Biochemist: The target is EPIC1, a cystatin-like cysteine protease inhibitor from Phytophthora, and the binder is a nanobody. Residues are numbered sequentially along each chain.
Target sequence: MTFLRPILALLAATALVTTSAQVDGGYSKKEVTPEDMELLQKAQSNVSAYNSDVTSRICYLKVDSLETQVVSGENYKFHVSGCSVNSDNELGGCANQNCESSKYDIVIYSQSWTNTLEVTSITPVK
Starting nanobody: QVQLVESGGGSAQPGGSLRLSCAVSGSTFTTLAMGWFRQAPGKQRELVARIYTDFGFKNYADSVKGRFTISRDNGWNTVYLQSNSLKPEDSAVYYCNVLLEREDKDRIYGYWGQGTQVTVSS
Every structure and every binding effect discussed here is computed, and none has been measured. Take F57L + G110A first: a CDR2 aromatic becomes a smaller aliphatic, and a CDR3 glycine gains a methyl group. How does this candidate fare against the starting design, our first baseline?

Structural biologist: It is computed to be unfavorable, so the baseline stays. The contacts can't say why, because the model finds no dependable placement for the nanobody with either sequence. Leu57 does give up an aromatic ring, but whether that matters is open, and the two mutations can't be separated.

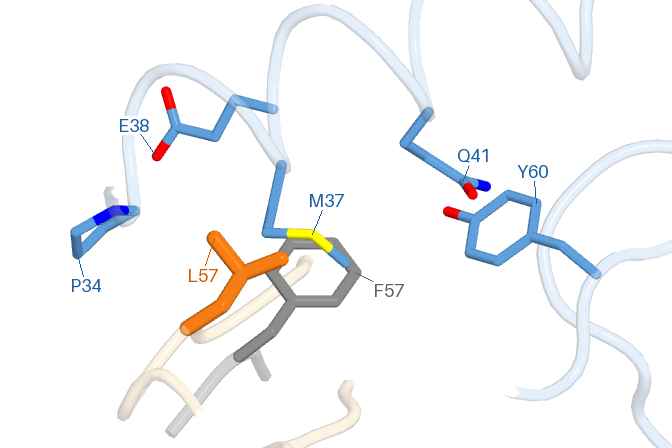
Close-up of F57L, with the old side chain gray, the new one orange, and the target's Pro34, Met37, Glu38, Gln41 and Tyr60 blue. Throughout, dashed lines are the polar contacts of just the one model drawn; the discussion ignores those that don't recur across predictions.

Biochemist: Now two CDR3 positions, N97T + R107W. Thr is still polar, while Trp replaces a positive charge with a large aromatic. What happens?

Structural biologist: Predicted affinity decreases, and neither mutation is kept. Again there is no trustworthy pose before or after, so no contact accounts for the drop. Losing the arginine's charge is one possible factor, but N97T came along with it.

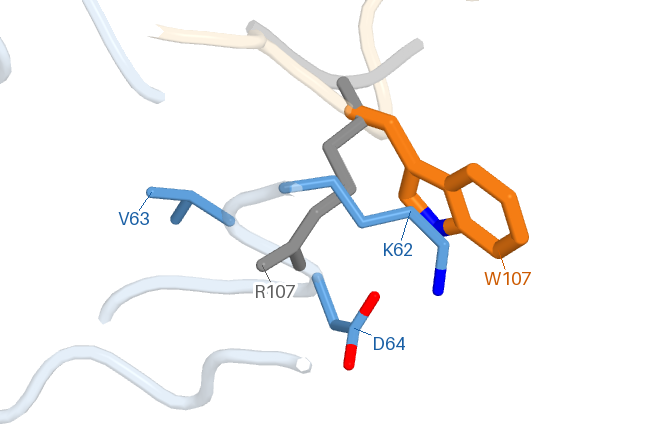
Close-up of R107W, with the old binder laid onto the new pose and the target's Lys62, Val63 and Asp64 drawn.

Biochemist: Consider F55Y + G110P. In CDR2, Phe gains a hydroxyl; in CDR3, flexible Gly becomes rigid Pro. Does the pair help?

Structural biologist: Yes, predicted binding is stronger, and both mutations enter the baseline. The model now settles on a well-defined pose. In it, the binder's Tyr55 rests against the target's Val32, Met37 and Val63, and Pro110 lies against Asn96, Gln97 and Asn98. A tyrosine can plausibly serve a greasy patch while keeping a polar end, but the credit is shared between the two changes.

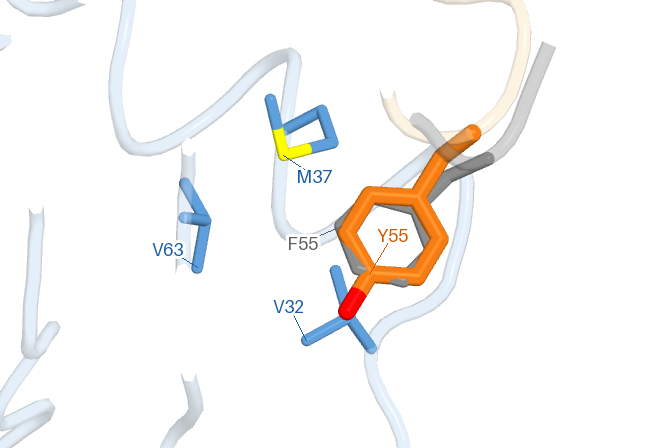
Close-up of F55Y, with the target's Val32, Met37 and Val63 drawn.

Biochemist: With Tyr55 and Pro110 in place, try D54N + R107D. One removes a negative charge from CDR2, and the other turns a positive CDR3 residue negative.

Structural biologist: This candidate is computed to be highly unfavorable, and the baseline is unchanged. There, Asp54 touches the target's Lys62 and hydrogen-bonds to the backbone of Val63, while Arg107 hydrogen-bonds to Asn98 and sits against Asn98 and Cys99. With both replaced, the pose is no longer dependable. Asp107 is shorter than Arg and opposite in charge, which may be the greater harm, though the pair doesn't prove it.

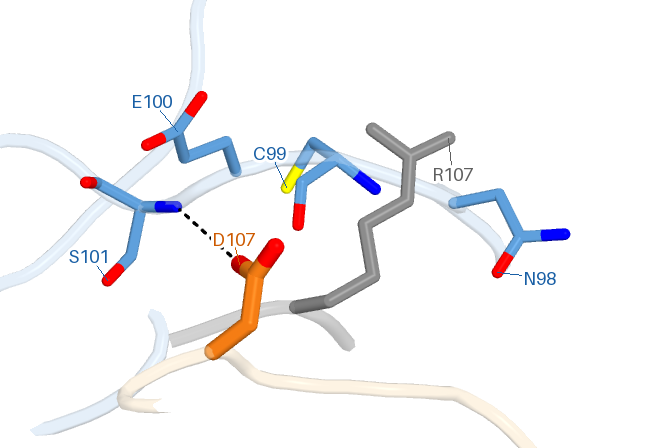
Close-up of R107D, with the target's Asn98, Cys99, Glu100 and Ser101 drawn.

Biochemist: What about two CDR2 tyrosines at once, Y52F + Y55D? The first loses only a hydroxyl; the second swaps an aromatic for a charge.

Structural biologist: Predicted affinity falls sharply, so both tyrosines stay. In the baseline, Tyr52 leans on the target's Gly93, and Tyr55 covers Val32, Met37 and Val63. The candidate has no reliable pose. A likely reason is that a charged Asp55 suits that greasy patch poorly, although Y52F may contribute.

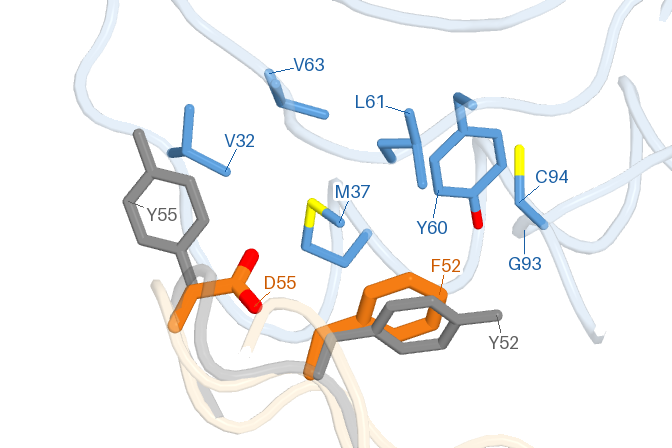
Close-up of Y55D and Y52F, with the variant laid onto the earlier design's pose and the target's Val32, Met37, Tyr60, Leu61, Val63, Gly93 and Cys94 drawn.

Biochemist: Y55F + E101L is gentler at position 55, where the ring stays and the hydroxyl goes. In CDR3, a negative Glu becomes a greasy Leu.

Structural biologist: Predicted binding is weaker, and the baseline holds. Phe55 still meets the target's Val32 and Met37 but loses Val63. Glu101 had formed a salt bridge with the target's Lys62, whereas Leu101 makes no lasting contact. The binder's Asn59 also lets go of Gln41. Losing a charge pair is a plausible cost, but the two mutations remain entangled.

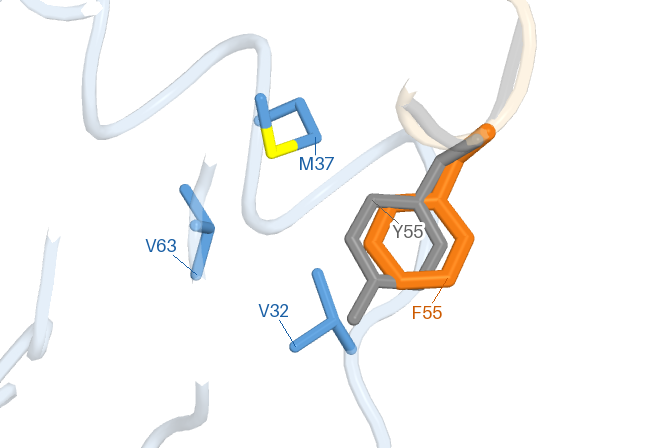
Close-up of Y55F, with the target's Val32, Met37 and Val63 drawn.

Biochemist: Here is a single change, D106L, again swapping a CDR3 acid for a greasy side chain.

Structural biologist: It is computed to be unfavorable, so Asp106 remains. That residue only grazes the target's Cys99, Glu100 and Ser101, and Leu106 grazes Glu100 alone. A greasy side chain probably gains little beside a charged glutamate.

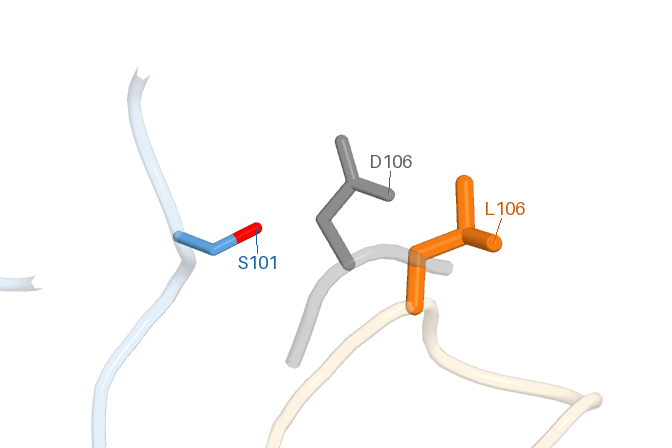
Close-up of D106L, with the target's Ser101 drawn.

Biochemist: Back to position 54, this time alone: D54S replaces the acid with a small, neutral, polar residue.

Structural biologist: Predicted binding is much stronger, and Ser54 joins the baseline. Its own contacts don't explain the gain: like Asp54, it touches the target's Lys62 and hydrogen-bonds to the backbone of Val63. Elsewhere the interface shifts. Phe37 reaches Asn96, Tyr52 reaches Cys94 and Ile108 reaches Ser101, while Tyr55 loses Met37, Phe57 loses Glu38 and Asn59 loses Gln41. The cause stays unclear, since losing a negative charge near a lysine would not obviously help.

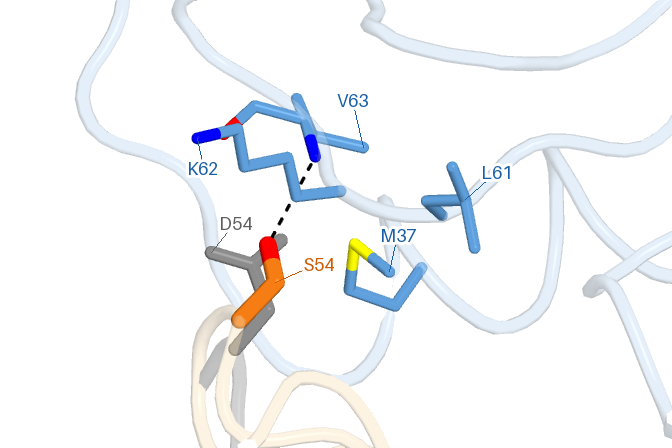
Close-up of D54S, with the target's Met37, Leu61, Lys62 and Val63 drawn.

Biochemist: Now CDR1. A33I trades a small side chain for a larger, greasier one.

Structural biologist: Predicted affinity increases, and Ile33 is carried forward. Ala33 had no lasting contact with the target, but Ile33 packs against Leu61, a natural match of greasy surfaces and the likeliest reason. Nearby, Arg50 shifts its hydrogen bonding from the backbone of Ala95 to that of Gly93 and Cys94. Tyr52 gains contact with Tyr60 but loses a hydrogen bond to the backbone of Gly93, and Phe37 leaves Asn96.

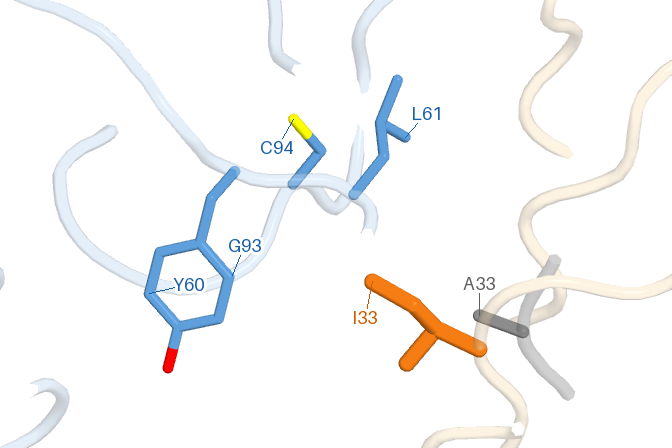
Close-up of A33I, with the target's Tyr60, Leu61, Gly93 and Cys94 drawn.

Biochemist: Position 106 again: D106G removes the side chain altogether.

Structural biologist: Predicted binding is essentially unchanged, so the baseline keeps Asp106. The aspartate only brushes the target's Glu100, and Gly106 only brushes Glu100 and Ser101. The acid seems to do little here, so removing it costs little.

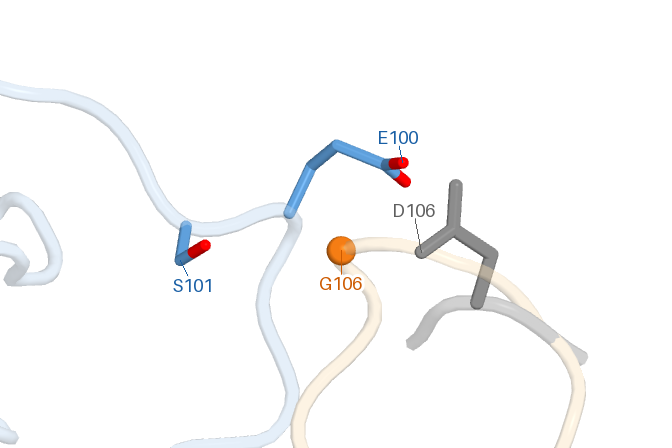
Close-up of D106G, with the old binder laid onto the new pose and the target's Glu100 and Ser101 drawn.

Biochemist: Y52H + I108T makes two residues more polar, one in CDR2 and one in CDR3. Is that tolerated?

Structural biologist: No, predicted affinity drops heavily, and both mutations are left out. His52 keeps the target's Tyr60 but loses Gly93. Thr108 stays against Leu61 and its side chain gains hydrogen bonds to the backbone of Gln97 and Cys99, yet it no longer packs on Cys99. The backbone-to-backbone hydrogen bond with Cys99 survives. Farther off, Tyr55 loses its hydrogen bond to the backbone of Asp64, Leu99 loses Leu61, and Trp112 loses its hydrogen bond to Asn96. Reduced greasy contact may outweigh the new polar ones, but the pair hides which mutation does the damage.

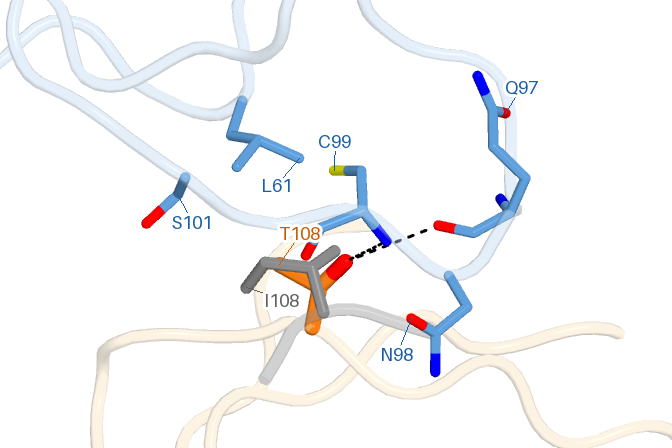
Close-up of I108T, with the target's Leu61, Gln97, Asn98, Cys99 and Ser101 drawn.

Biochemist: S54D puts the original acid back, now in the company of Ile33. Does it matter in this setting?

Structural biologist: It matters a great deal: predicted binding is much weaker, and Ser54 stays. Asp54 again touches the target's Lys62 and hydrogen-bonds to the backbone of Val63, so its direct contacts are no guide. The losses lie elsewhere, where Tyr55 gives up its hydrogen bond to the backbone of Asp64, Leu99 leaves Leu61 and Tyr109 leaves Asn98. The preference for Ser over Asp therefore appears in both directions, without a clear local cause.

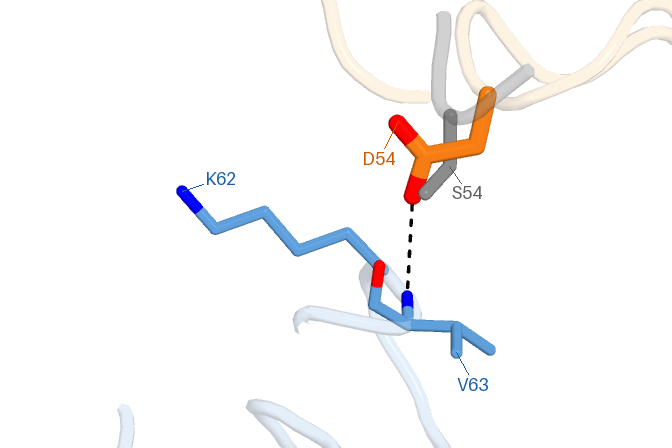
Close-up of S54D, with the target's Lys62 and Val63 drawn.

Biochemist: F57Y + L99V adds a hydroxyl to a CDR2 ring and trims a greasy CDR3 side chain.

Structural biologist: The pair is computed to be favorable, and both mutations enter the baseline. Tyr57 keeps its predecessor's packing on the target's Met37, Glu38 and Gln41 and adds a hydrogen bond to Glu38. Val99 keeps Ala95 but gives up Leu61 and Cys94. The new hydrogen bond is the more obvious source of the gain, but nothing isolates it from L99V.

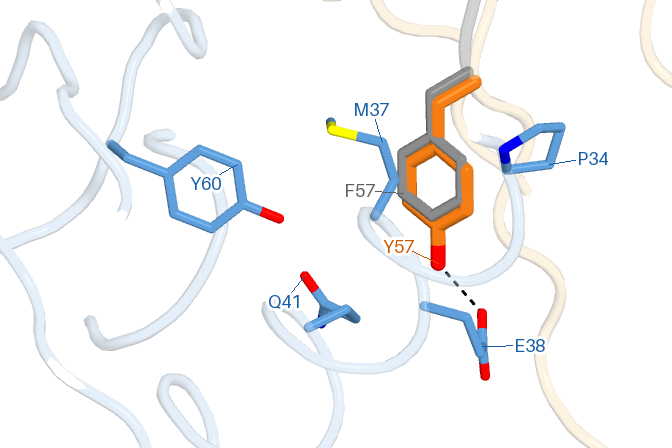
Close-up of F57Y, with the target's Pro34, Met37, Glu38, Gln41 and Tyr60 drawn.

Biochemist: R107Y tests position 107 by itself, replacing a long, positive side chain with a polar aromatic.

Structural biologist: Predicted affinity decreases greatly, so Arg107 is retained. It hydrogen-bonds to the target's Asn98, at both side chain and backbone, and packs on Asn98 and Cys99. Tyr107 makes no lasting contact. Phe37 also loses Ala95, Tyr55 its hydrogen bond to the backbone of Val63, and Tyr109 its contact with Asn98. The arginine's polar reach is probably what this spot needs.

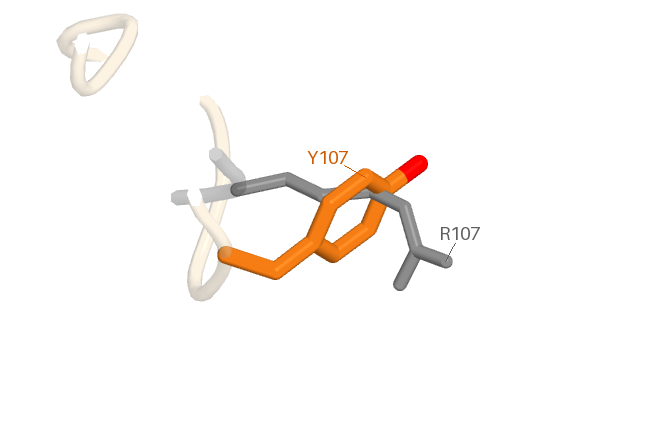
Close-up of R107Y, with the old binder laid onto the new pose and no target residue close enough to be drawn.

Biochemist: And Y55N, also alone, which keeps polarity at position 55 but removes the ring?

Structural biologist: It is computed to be severely unfavorable, and Tyr55 stays. In the baseline, this tyrosine packs on the target's Val32 and Val63 and hydrogen-bonds to the backbone of Val63 and Asp64. With Asn55 the model has no dependable pose. The small, polar side chain probably can't replace the ring's greasy contact.

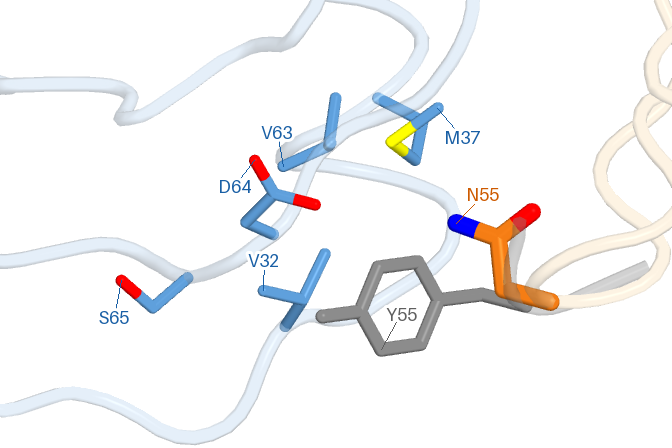
Close-up of Y55N, with the variant laid onto the earlier design's pose and the target's Val32, Met37, Val63, Asp64 and Ser65 drawn.

Biochemist: Which design stands as the overall best?

Structural biologist: The one carrying A33I, D54S, F55Y, F57Y, L99V and G110P. Its predicted binding is far stronger than the starting design's, and its modelled interface is well defined.
Final nanobody: QVQLVESGGGSAQPGGSLRLSCAVSGSTFTTLIMGWFRQAPGKQRELVARIYTSYGYKNYADSVKGRFTISRDNGWNTVYLQSNSLKPEDSAVYYCNVVLEREDKDRIYPYWGQGTQVTVSS

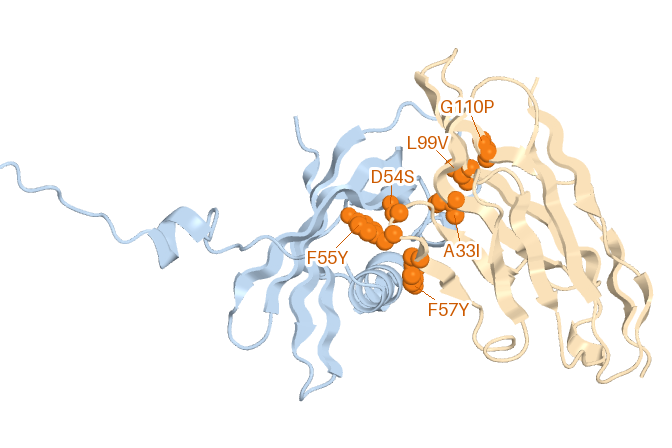
The whole final complex, with the target pale blue, the binder pale orange, and the side chains that differ from the start shown as orange spheres.

Biochemist: So what does this target want from a binder?

Structural biologist: The predictions favor a tyrosine at 55, offering a ring to the target's Val32 and Val63 and hydrogen bonds to the nearby backbone. Asn fails there alone; Asp and Phe fail only in pairs. They also favor Arg107 for Asn98: Tyr is much worse alone, and Trp and Asp appear in losing pairs. At 33, a greasy residue that reaches Leu61 helps. At 54, choose Ser over Asp, though the reason is unclear and Asn was never tested alone.

Other lessons are softer. An aromatic at 57 looks sensible, with Tyr able to hydrogen-bond to Glu38, but its gain is shared with Val99. Pro110 lies along Asn96 to Asn98, and its credit is shared with Tyr55. Keeping Tyr52 and Ile108 is prudent, as making both more polar is costly. Position 106 tolerates Gly but not Leu, so avoid grease beside Glu100.